Substitutions in a nanobody directed against a Pararobbsia protein

The target is a surface-adhesin protein E-like domain-containing protein from Pararobbsia.

Target sequence: MRVFWKCVIPMVLVGVAGVAHATKWVRLSAAPDLSFSVDTDSVMKDEDGYINYLTLTTWKDPANPPGATAPVASAVTRYKMDCSRRQSMAIDAHYVGADGSPAGVHSFPPNAWTPVAPGTVVDAIYSKIC

Starting nanobody, numbered sequentially along the chain: QVQLQESGGGLVQAGGSLRLSCAASGRNSRLYTMGWFRQAPGKEREFVAAVIWDGGRTYYADSVKGRFTISRDNAKNTVFLQMNSLKPEDTAVYYCAGIRAEGFENFIEPYPYWGKGTQVTVSS

Folding the sequences together gives this model.
């Protein structure tokens, strides 16, 4: 994983020598009700051969997604991609309110793979990371 | 603010049918995608079906394909879920959801607008 020019530089990882994860949000969609970005520095292959990545959803108005404990302004969601089968699934999401405070978490169903459909945002992610 | 109101839930015997409705109202409530999600007791919320604005493209979870049909009536700003050949494992709270952004038809996390849900119970 490359360190990019963004200023998010946590150089110290407890128990890990020398790897700092930089964050680079690349916007994939902007609409009146939300923006959606992928962290291109989060892209990594796991031991099962899936590509893991983080997304950022920012809602224009406070949202109430599953697992919210307060009105949500943004979510960071972890996904994995099966490049060979063209399938993707969400793993979990962490929510933050407009004041920056935690607003809940959500765990997605295990093995809830969905096809990467042409013309979708996840298809754009597939083309970028696979 | 967009409000989604589900109706049509209830108790039905296995093999039976139900039709769920979800009316969208409020400012800017014409949504590009509307869909149905469900949550069984002790399980996480899962995708069921979605339909885009023009009614042309529909998406289904494998577990309901062939048994459930999603449709929408844009004049009434309403989405429907016709549920046929119901099974006990279809028992859940069914949630209507919607999103204005294109390309999120079978995502769950980005959907900002949710109804309060309607209970569907399928007895054996």
């Amino acid at each position: 994983m490359r360190v990019f020019w963004k200023c998010v530089i946590p150089m110290v990882l407890v128990g890990v020598a020398g790897v700092a994860h930089a964050t680079k949000w690349v916007r994939l969609s902007a609409a009146p009700d939300l923006s959606f970005s992928v962290d291109t520095d989060s892209v990594m292959k796991d031991e099962d051969g899936y590509i893991n990545y983080l997304t950022l959803t920012t809602w224009k108005d406070p949202a109430n997604p599953p697992g919210a404990t307060a009105p949500v302004a943004s979510a960071v969601t972890r996904y994995k991609m099966d490049c060979s089968r063209r399938q993707s699934m969400a793993i979990d999401a962490h929510y933050v309110g407009a004041d920056g405070s935690p607003a809940g978490v959500h765990s997605f169903p295990p093995n809830a793979w969905t096809p990467v459909a042409p013309g979708t945002v996840v298809d754009a992610i597939y083309s970028k990371i696979c | 603010q967009v409000q989604l109101q589900e109706s049509g839930g209830g108790l039905v015997q296995a093999g039976g049918s139900l039709r769920l409705s979800c009316a969208a109202s409020g400012r800017n409530s014409r949504l590009y995608t509307m869909g149905w999600f469900r949550q069984a007791p002790g399980k996480e919320r899962e995708f069921v079906a979605a339909v885009i604005w023009d009614g042309g493209r529909t998406y289904y979870a494998d577990s309901v394909k062939g048994r459930f049909t999603i449709s929408r009536d844009n004049a009434k700003n309403t989405v429907f879920l016709q549920m046929n050949s119901l099974k006990p494992e279809d028992t859940a709270v069914y949630y209507c959801a919607g999103i204005r952004a294109e390309g999120f038809e079978n995502f769950i996390e980005p959907y900002p607008y949710w109804g309060k849900g309607t209970q569907v119970t399928v007895s054996s």

All structures and outcomes described here are computational predictions, not measurements.

1. The first mutant is Glu109→Lys + Pro112→Leu + Tyr113→Phe, in the binder's CDR3 loop. Glu109 hydrogen-bonds to target Thr57 and Thr77, Pro112 rests on target Trp59, and Tyr113 meets target Asp33. The combination is computed to be strongly unfavorable, and no reliable pose emerges. Charge reversal or loss of the rigid proline could be responsible.

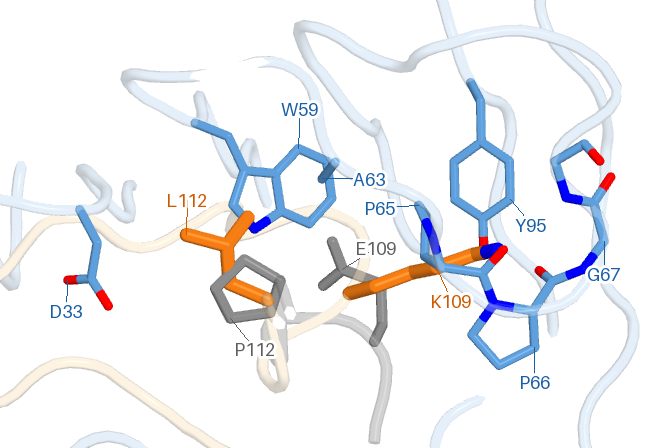
Glu109→Lys and Pro112→Leu are overlaid on the earlier pose near target Trp59 and Ala63, with old side chains gray, new ones orange and target residues blue. The close-ups each come from a single predicted structure, whose polar contacts are dashed; a bond that most other predictions lack is treated as absent in the text.

2. Arg100→Lys + Asn106→Tyr + Glu109→Gln again alters CDR3. Arg100 bonds to target Asp33 through its backbone, Asn106 grazes target Thr114, and Glu109 engages the target threonines. The calculation strongly disfavors this mutant. It cannot be placed with confidence, and the original contacts do not explain why.

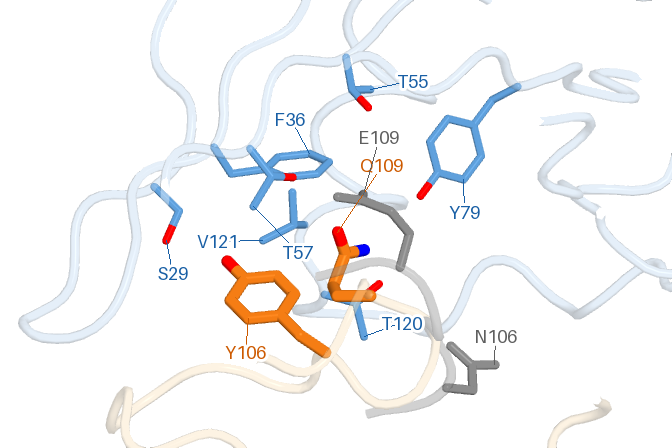
Glu109→Gln and Asn106→Tyr are overlaid on the earlier pose, with target Phe36, Thr57 and Tyr79.

3. Ile99→Leu + Phe107→Tyr + Pro112→Lys changes CDR3 residues that lie against target Leu34, Val122 and Trp59, respectively. The modelled interface deteriorates sharply, leaving no dependable pose. Pro112 has now been replaced in two unfavorable mutants, which suggests that its ring matters, though neither isolates it.

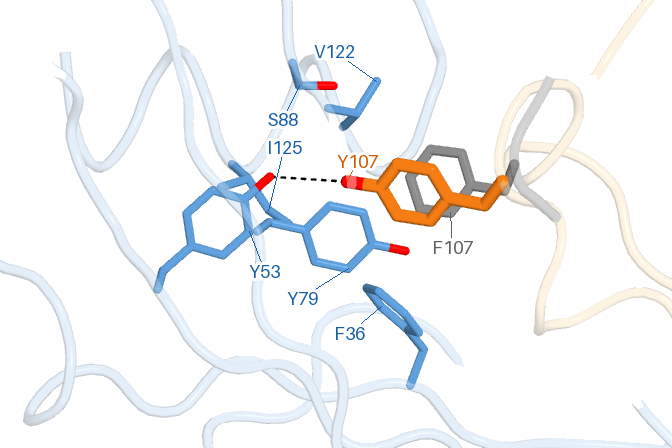
Phe107→Tyr is shown with target Phe36, Tyr79 and Val122.

4. In Arg100→Glu + Glu105→His + Asn106→Tyr, the arginine adjoins target Asp33, while the other two residues only brush target Thr120 and Thr114. The result is computed to be highly unfavorable, with no credible binding mode. Repulsion between Glu100 and target Asp33 is one possible cause.

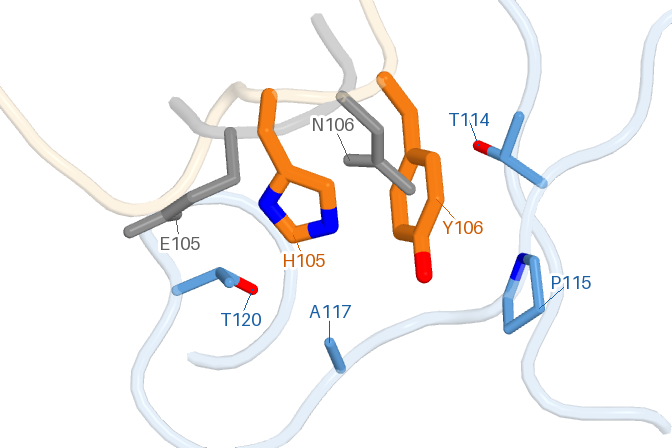
Asn106→Tyr and Glu105→His are overlaid on the earlier pose beside target Thr114, Pro115 and Thr120.

5. The next mutant is Gly103→Leu + Asn106→His + Phe107→Ile. Gly103 forms a backbone-to-backbone hydrogen bond with Val121 in a target helix, Phe107 covers the neighboring Val122, and Asn106 skims target Thr114. The calculation disfavors it heavily and finds no reliable pose. So close a backbone approach may leave no room for leucine.

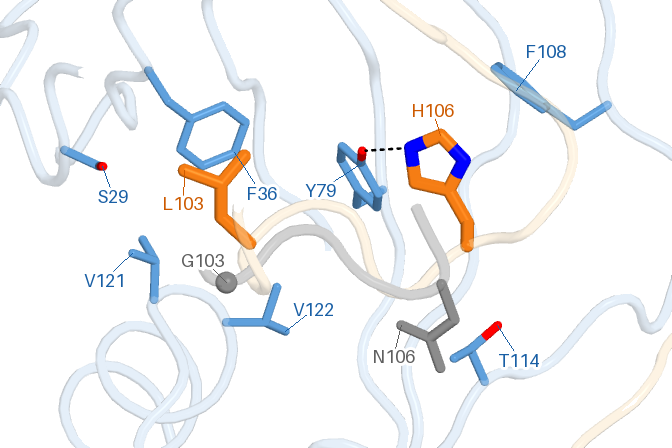
Gly103→Leu and Asn106→His are shown with target Phe36, Thr114 and Val121.

6. Phe104→Trp enlarges a CDR3 ring that sits among target Ser29, Leu34, Phe36 and Val121. The modelled interface deteriorates severely, and the binder's position becomes uncertain. This mostly hydrophobic site between strands and helix probably fits phenylalanine too closely to admit an indole.

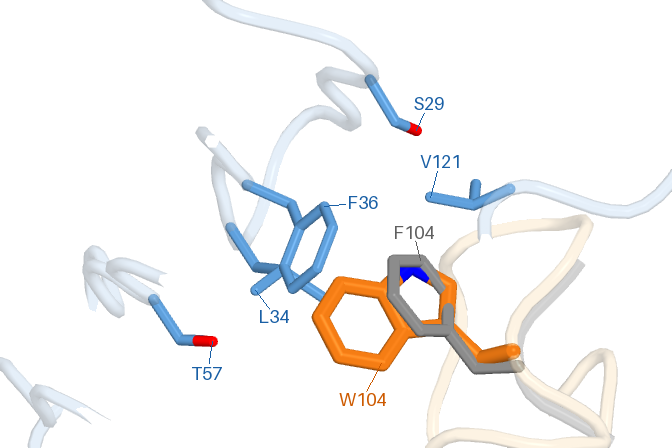
Phe104→Trp is shown among target Ser29, Leu34, Phe36 and Val121.

7. Glu109→Gln alone neutralizes the residue that bonds to target Thr57 and Thr77 and leans on target Phe108. The substitution is computed to be essentially neutral and is not retained. Gln109 makes only glancing contact with target Phe36 and Tyr79, while binder Arg100 gains a salt bridge to target Asp33, which may compensate. The negative charge at 109 appears dispensable.

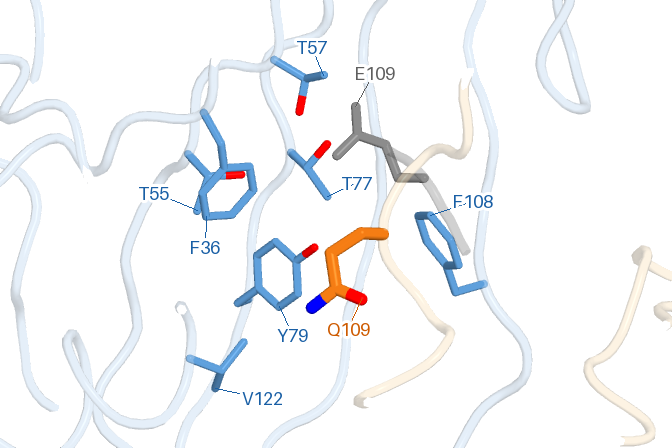
Glu109→Gln is shown with target Thr57, Thr77, Tyr79 and Phe108.

8. Phe107→Asp + Glu109→Gln + Pro110→Val replaces the ring on target Val122, the partner of the target threonines, and a proline whose backbone bonds to target Trp59. The modelled interface improves, and this mutant becomes the current lead. Asp107 hydrogen-bonds to target Tyr79 and Gln109 to target Thr77. Val110 keeps the backbone bond and adds contact with target Leu34 and Phe36. Binder Arg100 trades its backbone bond to target Asp33 for a salt bridge to Asp61, and binder Tyr113 leaves Asp33. A carboxylate suits the tyrosine hydroxyl, and valine suits the nonpolar patch. Since Gln109 alone was neutral, the gain probably requires at least one of its companions.

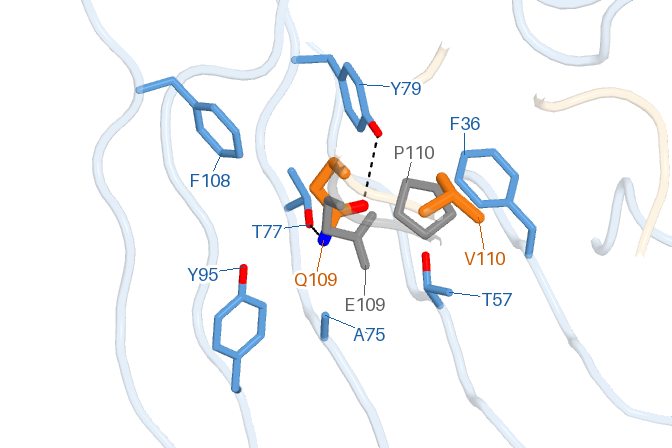
Glu109→Gln and Pro110→Val are shown with target Phe36, Thr57, Thr77 and Tyr79.

9. Gly103→Phe places a ring where the binder's backbone bonds to target Val121. It is strongly disfavored by the calculation, which yields no trustworthy pose. This single substitution supports the reading of mutant 5: a bulky side chain probably obstructs the approach to the helix or distorts a turn that needs glycine.

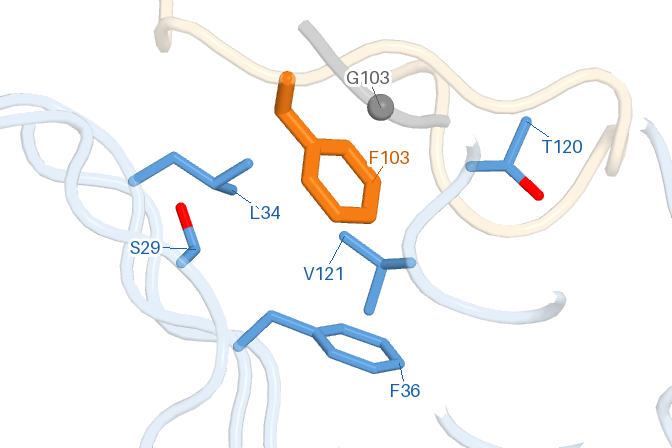
Gly103→Phe is overlaid on the earlier pose near target Leu34, Thr120 and Val121.

10. Tyr59→His changes a CDR2 residue in marginal contact with target Pro118. The modelled interface is about as good as before, so the current lead keeps tyrosine. His59 bonds to the backbone of target Pro118, while binder Gln109 loses its packing against target Thr77. An added hydrogen bond at the rim need not bring a net gain.

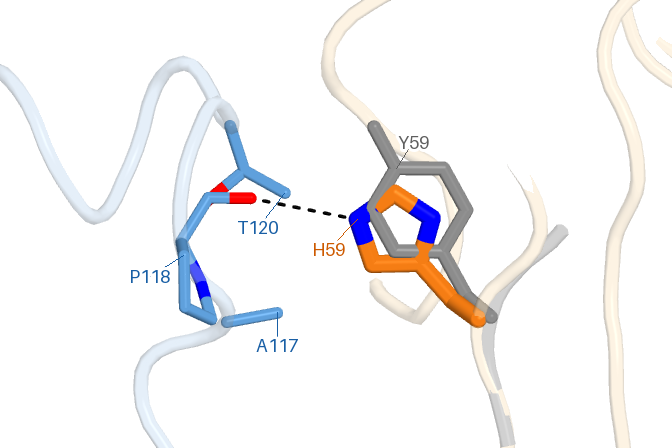
Tyr59→His is shown with target Ala117, Pro118 and Thr120.

11. Trp53→Ser + Arg100→Lys + Asn106→Tyr spans CDR2 and CDR3. Trp53 has no persistent target contact, Arg100 touches target Asp33 and pairs with Asp61, and Asn106 meets target Thr114 and bonds to the backbone of Pro115. The mutant is computed to be favorable and becomes the current lead. Tyr106 spreads across target Thr114, Pro115 and Ala117, Lys100 stays by Asp33 without the salt bridge, and Ser53 remains uninvolved. Binder Ile108 gains target Pro66 and Phe108, while binder Ile99 loses Leu34. The broad ring plausibly suits this loop, although its contribution is not isolated. Lys100, Tyr106 and Gln109 also occurred together in mutant 2, so their effect seems to depend on the surrounding sequence.

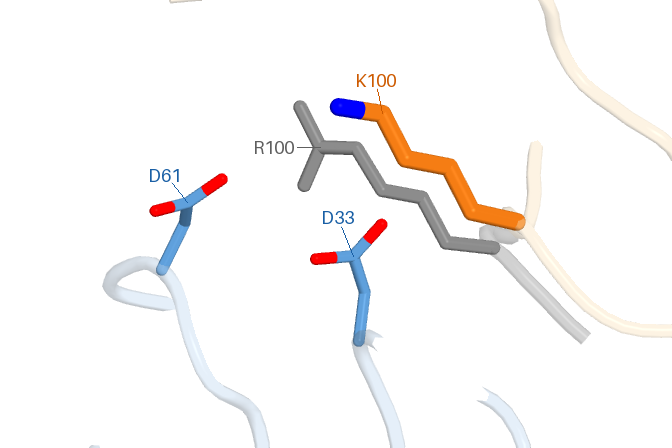
Arg100→Lys is shown with target Asp33 and Asp61.

12. Gly103→Leu + Asp107→Val + Pro112→Tyr alters residues that hydrogen-bond to target Val121, Tyr79 and Asn64, respectively; the proline also lies against target Trp59 and Ala63. The calculation disfavors the mutant by a wide margin, and no convincing pose remains. Crowding at 103 could suffice, but valine also cannot reproduce the aspartate's side-chain bond.

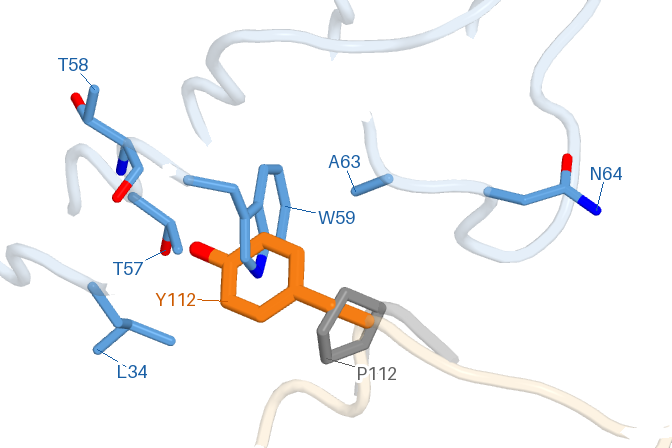
Pro112→Tyr is overlaid on the earlier pose beside target Trp59, Ala63 and Asn64.

13. Asp54→Ser removes a charge from a CDR2 position with no lasting target contact. The substitution is favored by the calculation and joins the current lead. Ser54 makes no lasting contact either, so the contacts do not explain the gain.

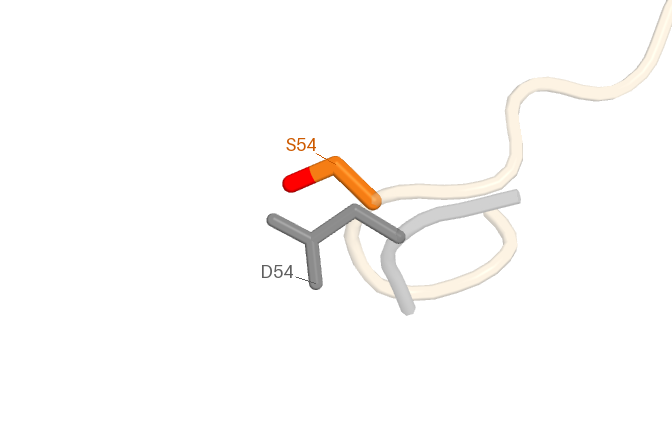
Asp54→Ser is shown, with no target residue near enough to be drawn.

14. In Glu105→Ala + Tyr106→Arg + Gln109→Glu, Glu105 grazes target Thr120, Tyr106 covers the target's Thr114 loop, and Gln109 bonds to target Thr57, Thr77 and Tyr79. The modelled interface deteriorates greatly. The pose shifts, Ala105 and Arg106 make no stable contact, and Glu109 keeps only the bond to Tyr79. Binder Gly103 and Asp107 lose their bonds to the target. Loss of the ring may contribute, as may repulsion between Glu109 and Asp107, which the starting design lacked.

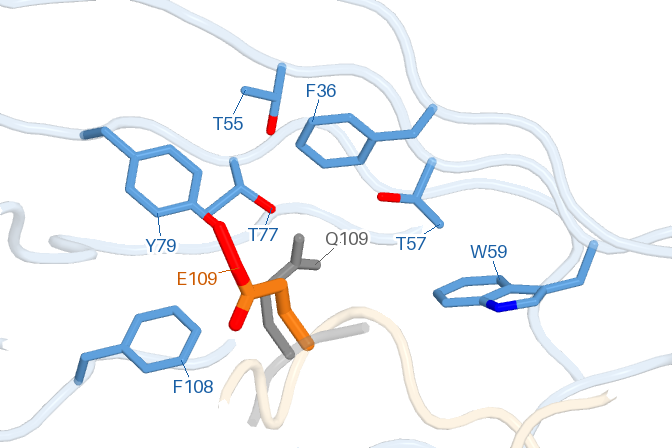
Gln109→Glu is shown with target Thr57, Thr77, Tyr79 and Phe108.

15. Phe104→Leu + Glu105→Ala + Gln109→Glu changes the ring in the target's Leu34 and Phe36 site, the light contact with target Thr120, and the amide bonded to the target's hydroxyls. It is computed to be very unfavorable, with no secure pose. Leucine may underfill the site, but the other two substitutions are shared with mutant 14 and could equally be responsible.

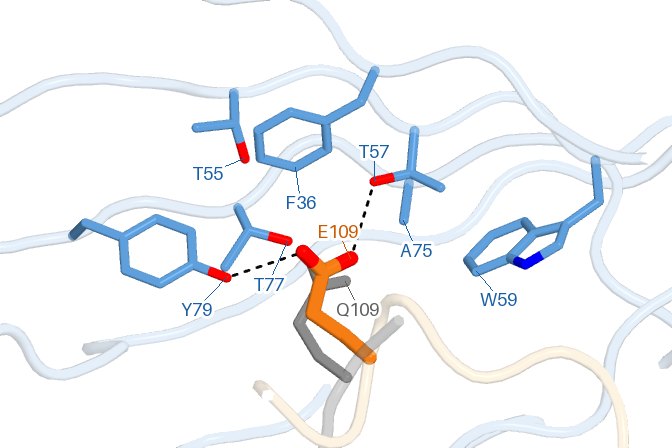
Gln109→Glu is shown with target Phe36, Thr57, Thr77 and Tyr79.

16. Tyr106→Lys alone replaces the ring lying across target Thr114, Pro115 and Ala117. The calculation strongly disfavors it and cannot place the binder reliably. This uncharged surface probably accommodates a flat ring, or the earlier small asparagine, better than a long cationic chain, consistent with Arg106 in mutant 14.

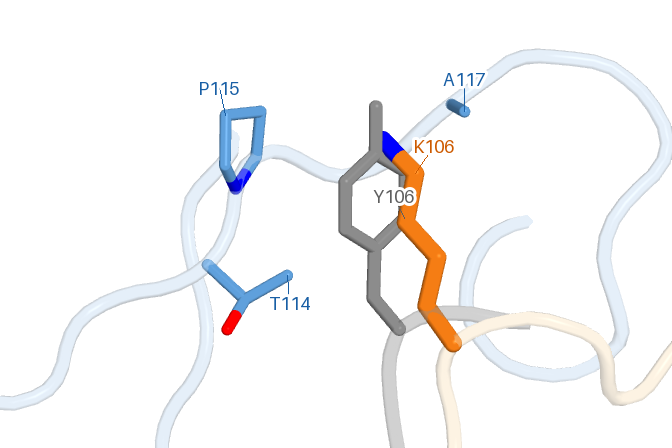
Tyr106→Lys is shown with target Thr114, Pro115 and Ala117.

17. Tyr59→Gln + Tyr106→Gln + Val110→Pro changes a slight CDR2 contact with target Ala117, the ring on the same target loop, and the residue whose backbone bonds to target Trp59. The modelled interface deteriorates markedly. Both new glutamines make only faint contact, and Pro110 keeps the backbone bond and touches target Phe36. Binder Lys100 gains a salt bridge to target Asp33, but binder Gln109 loses target Phe108. Reduced coverage at 106 is a likely contributor, though it is not isolated.

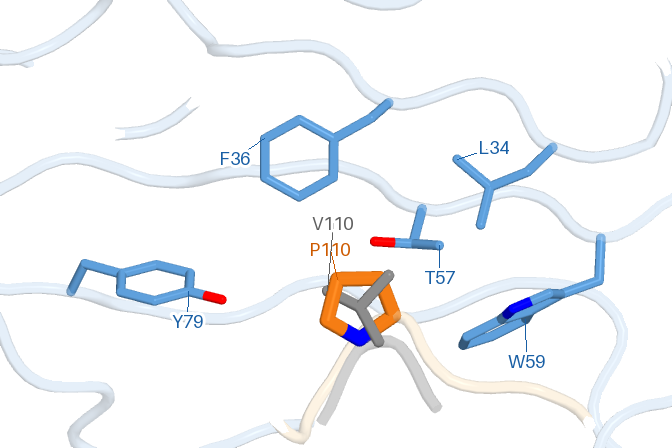
Val110→Pro is shown with target Leu34, Phe36 and Trp59.

The best design overall is mutant 13, which carries Trp53→Ser + Asp54→Ser + Arg100→Lys + Asn106→Tyr + Phe107→Asp + Glu109→Gln + Pro110→Val. It is computed to be far more favorable than the starting nanobody, and its interface is predicted with confidence.

Final sequence: QVQLQESGGGLVQAGGSLRLSCAASGRNSRLYTMGWFRQAPGKEREFVAAVISSGGRTYYADSVKGRFTISRDNAKNTVFLQMNSLKPEDTAVYYCAGIKAEGFEYDIQVYPYWGKGTQVTVSS

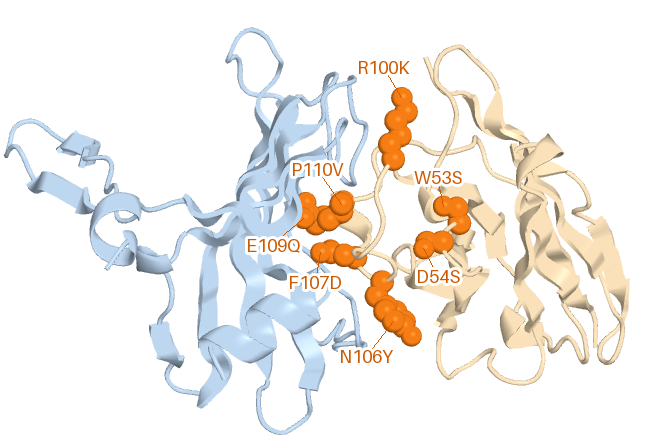
The final complex is shown with the target pale blue, the binder pale orange and the side chains that differ from the start as orange spheres.

Against this target, the predictions favor an interface carried by CDR3. The clearest preferences, each supported by a single substitution, are for Gly103 against the backbone of target Val121, Phe104 in the site lined by target Leu34 and Phe36, and Tyr106 over target Thr114, Pro115 and Ala117. Bulk at 103, a larger ring at 104 and a long positive side chain at 106 are best avoided.

Evidence from combined substitutions favors hydrogen-bonding side chains opposite target Thr57, Thr77 and Tyr79, here Asp107 and neutral Gln109, rather than acids at both positions. It also supports a compact hydrophobic residue at 110, a retained Pro112 against target Trp59, and a positive residue at 100, where the final model places lysine against target Asp33 and in a salt bridge with Asp61. In CDR2, the predictions accept serine at 53 and prefer it to aspartate at 54, although neither position steadily touches the target.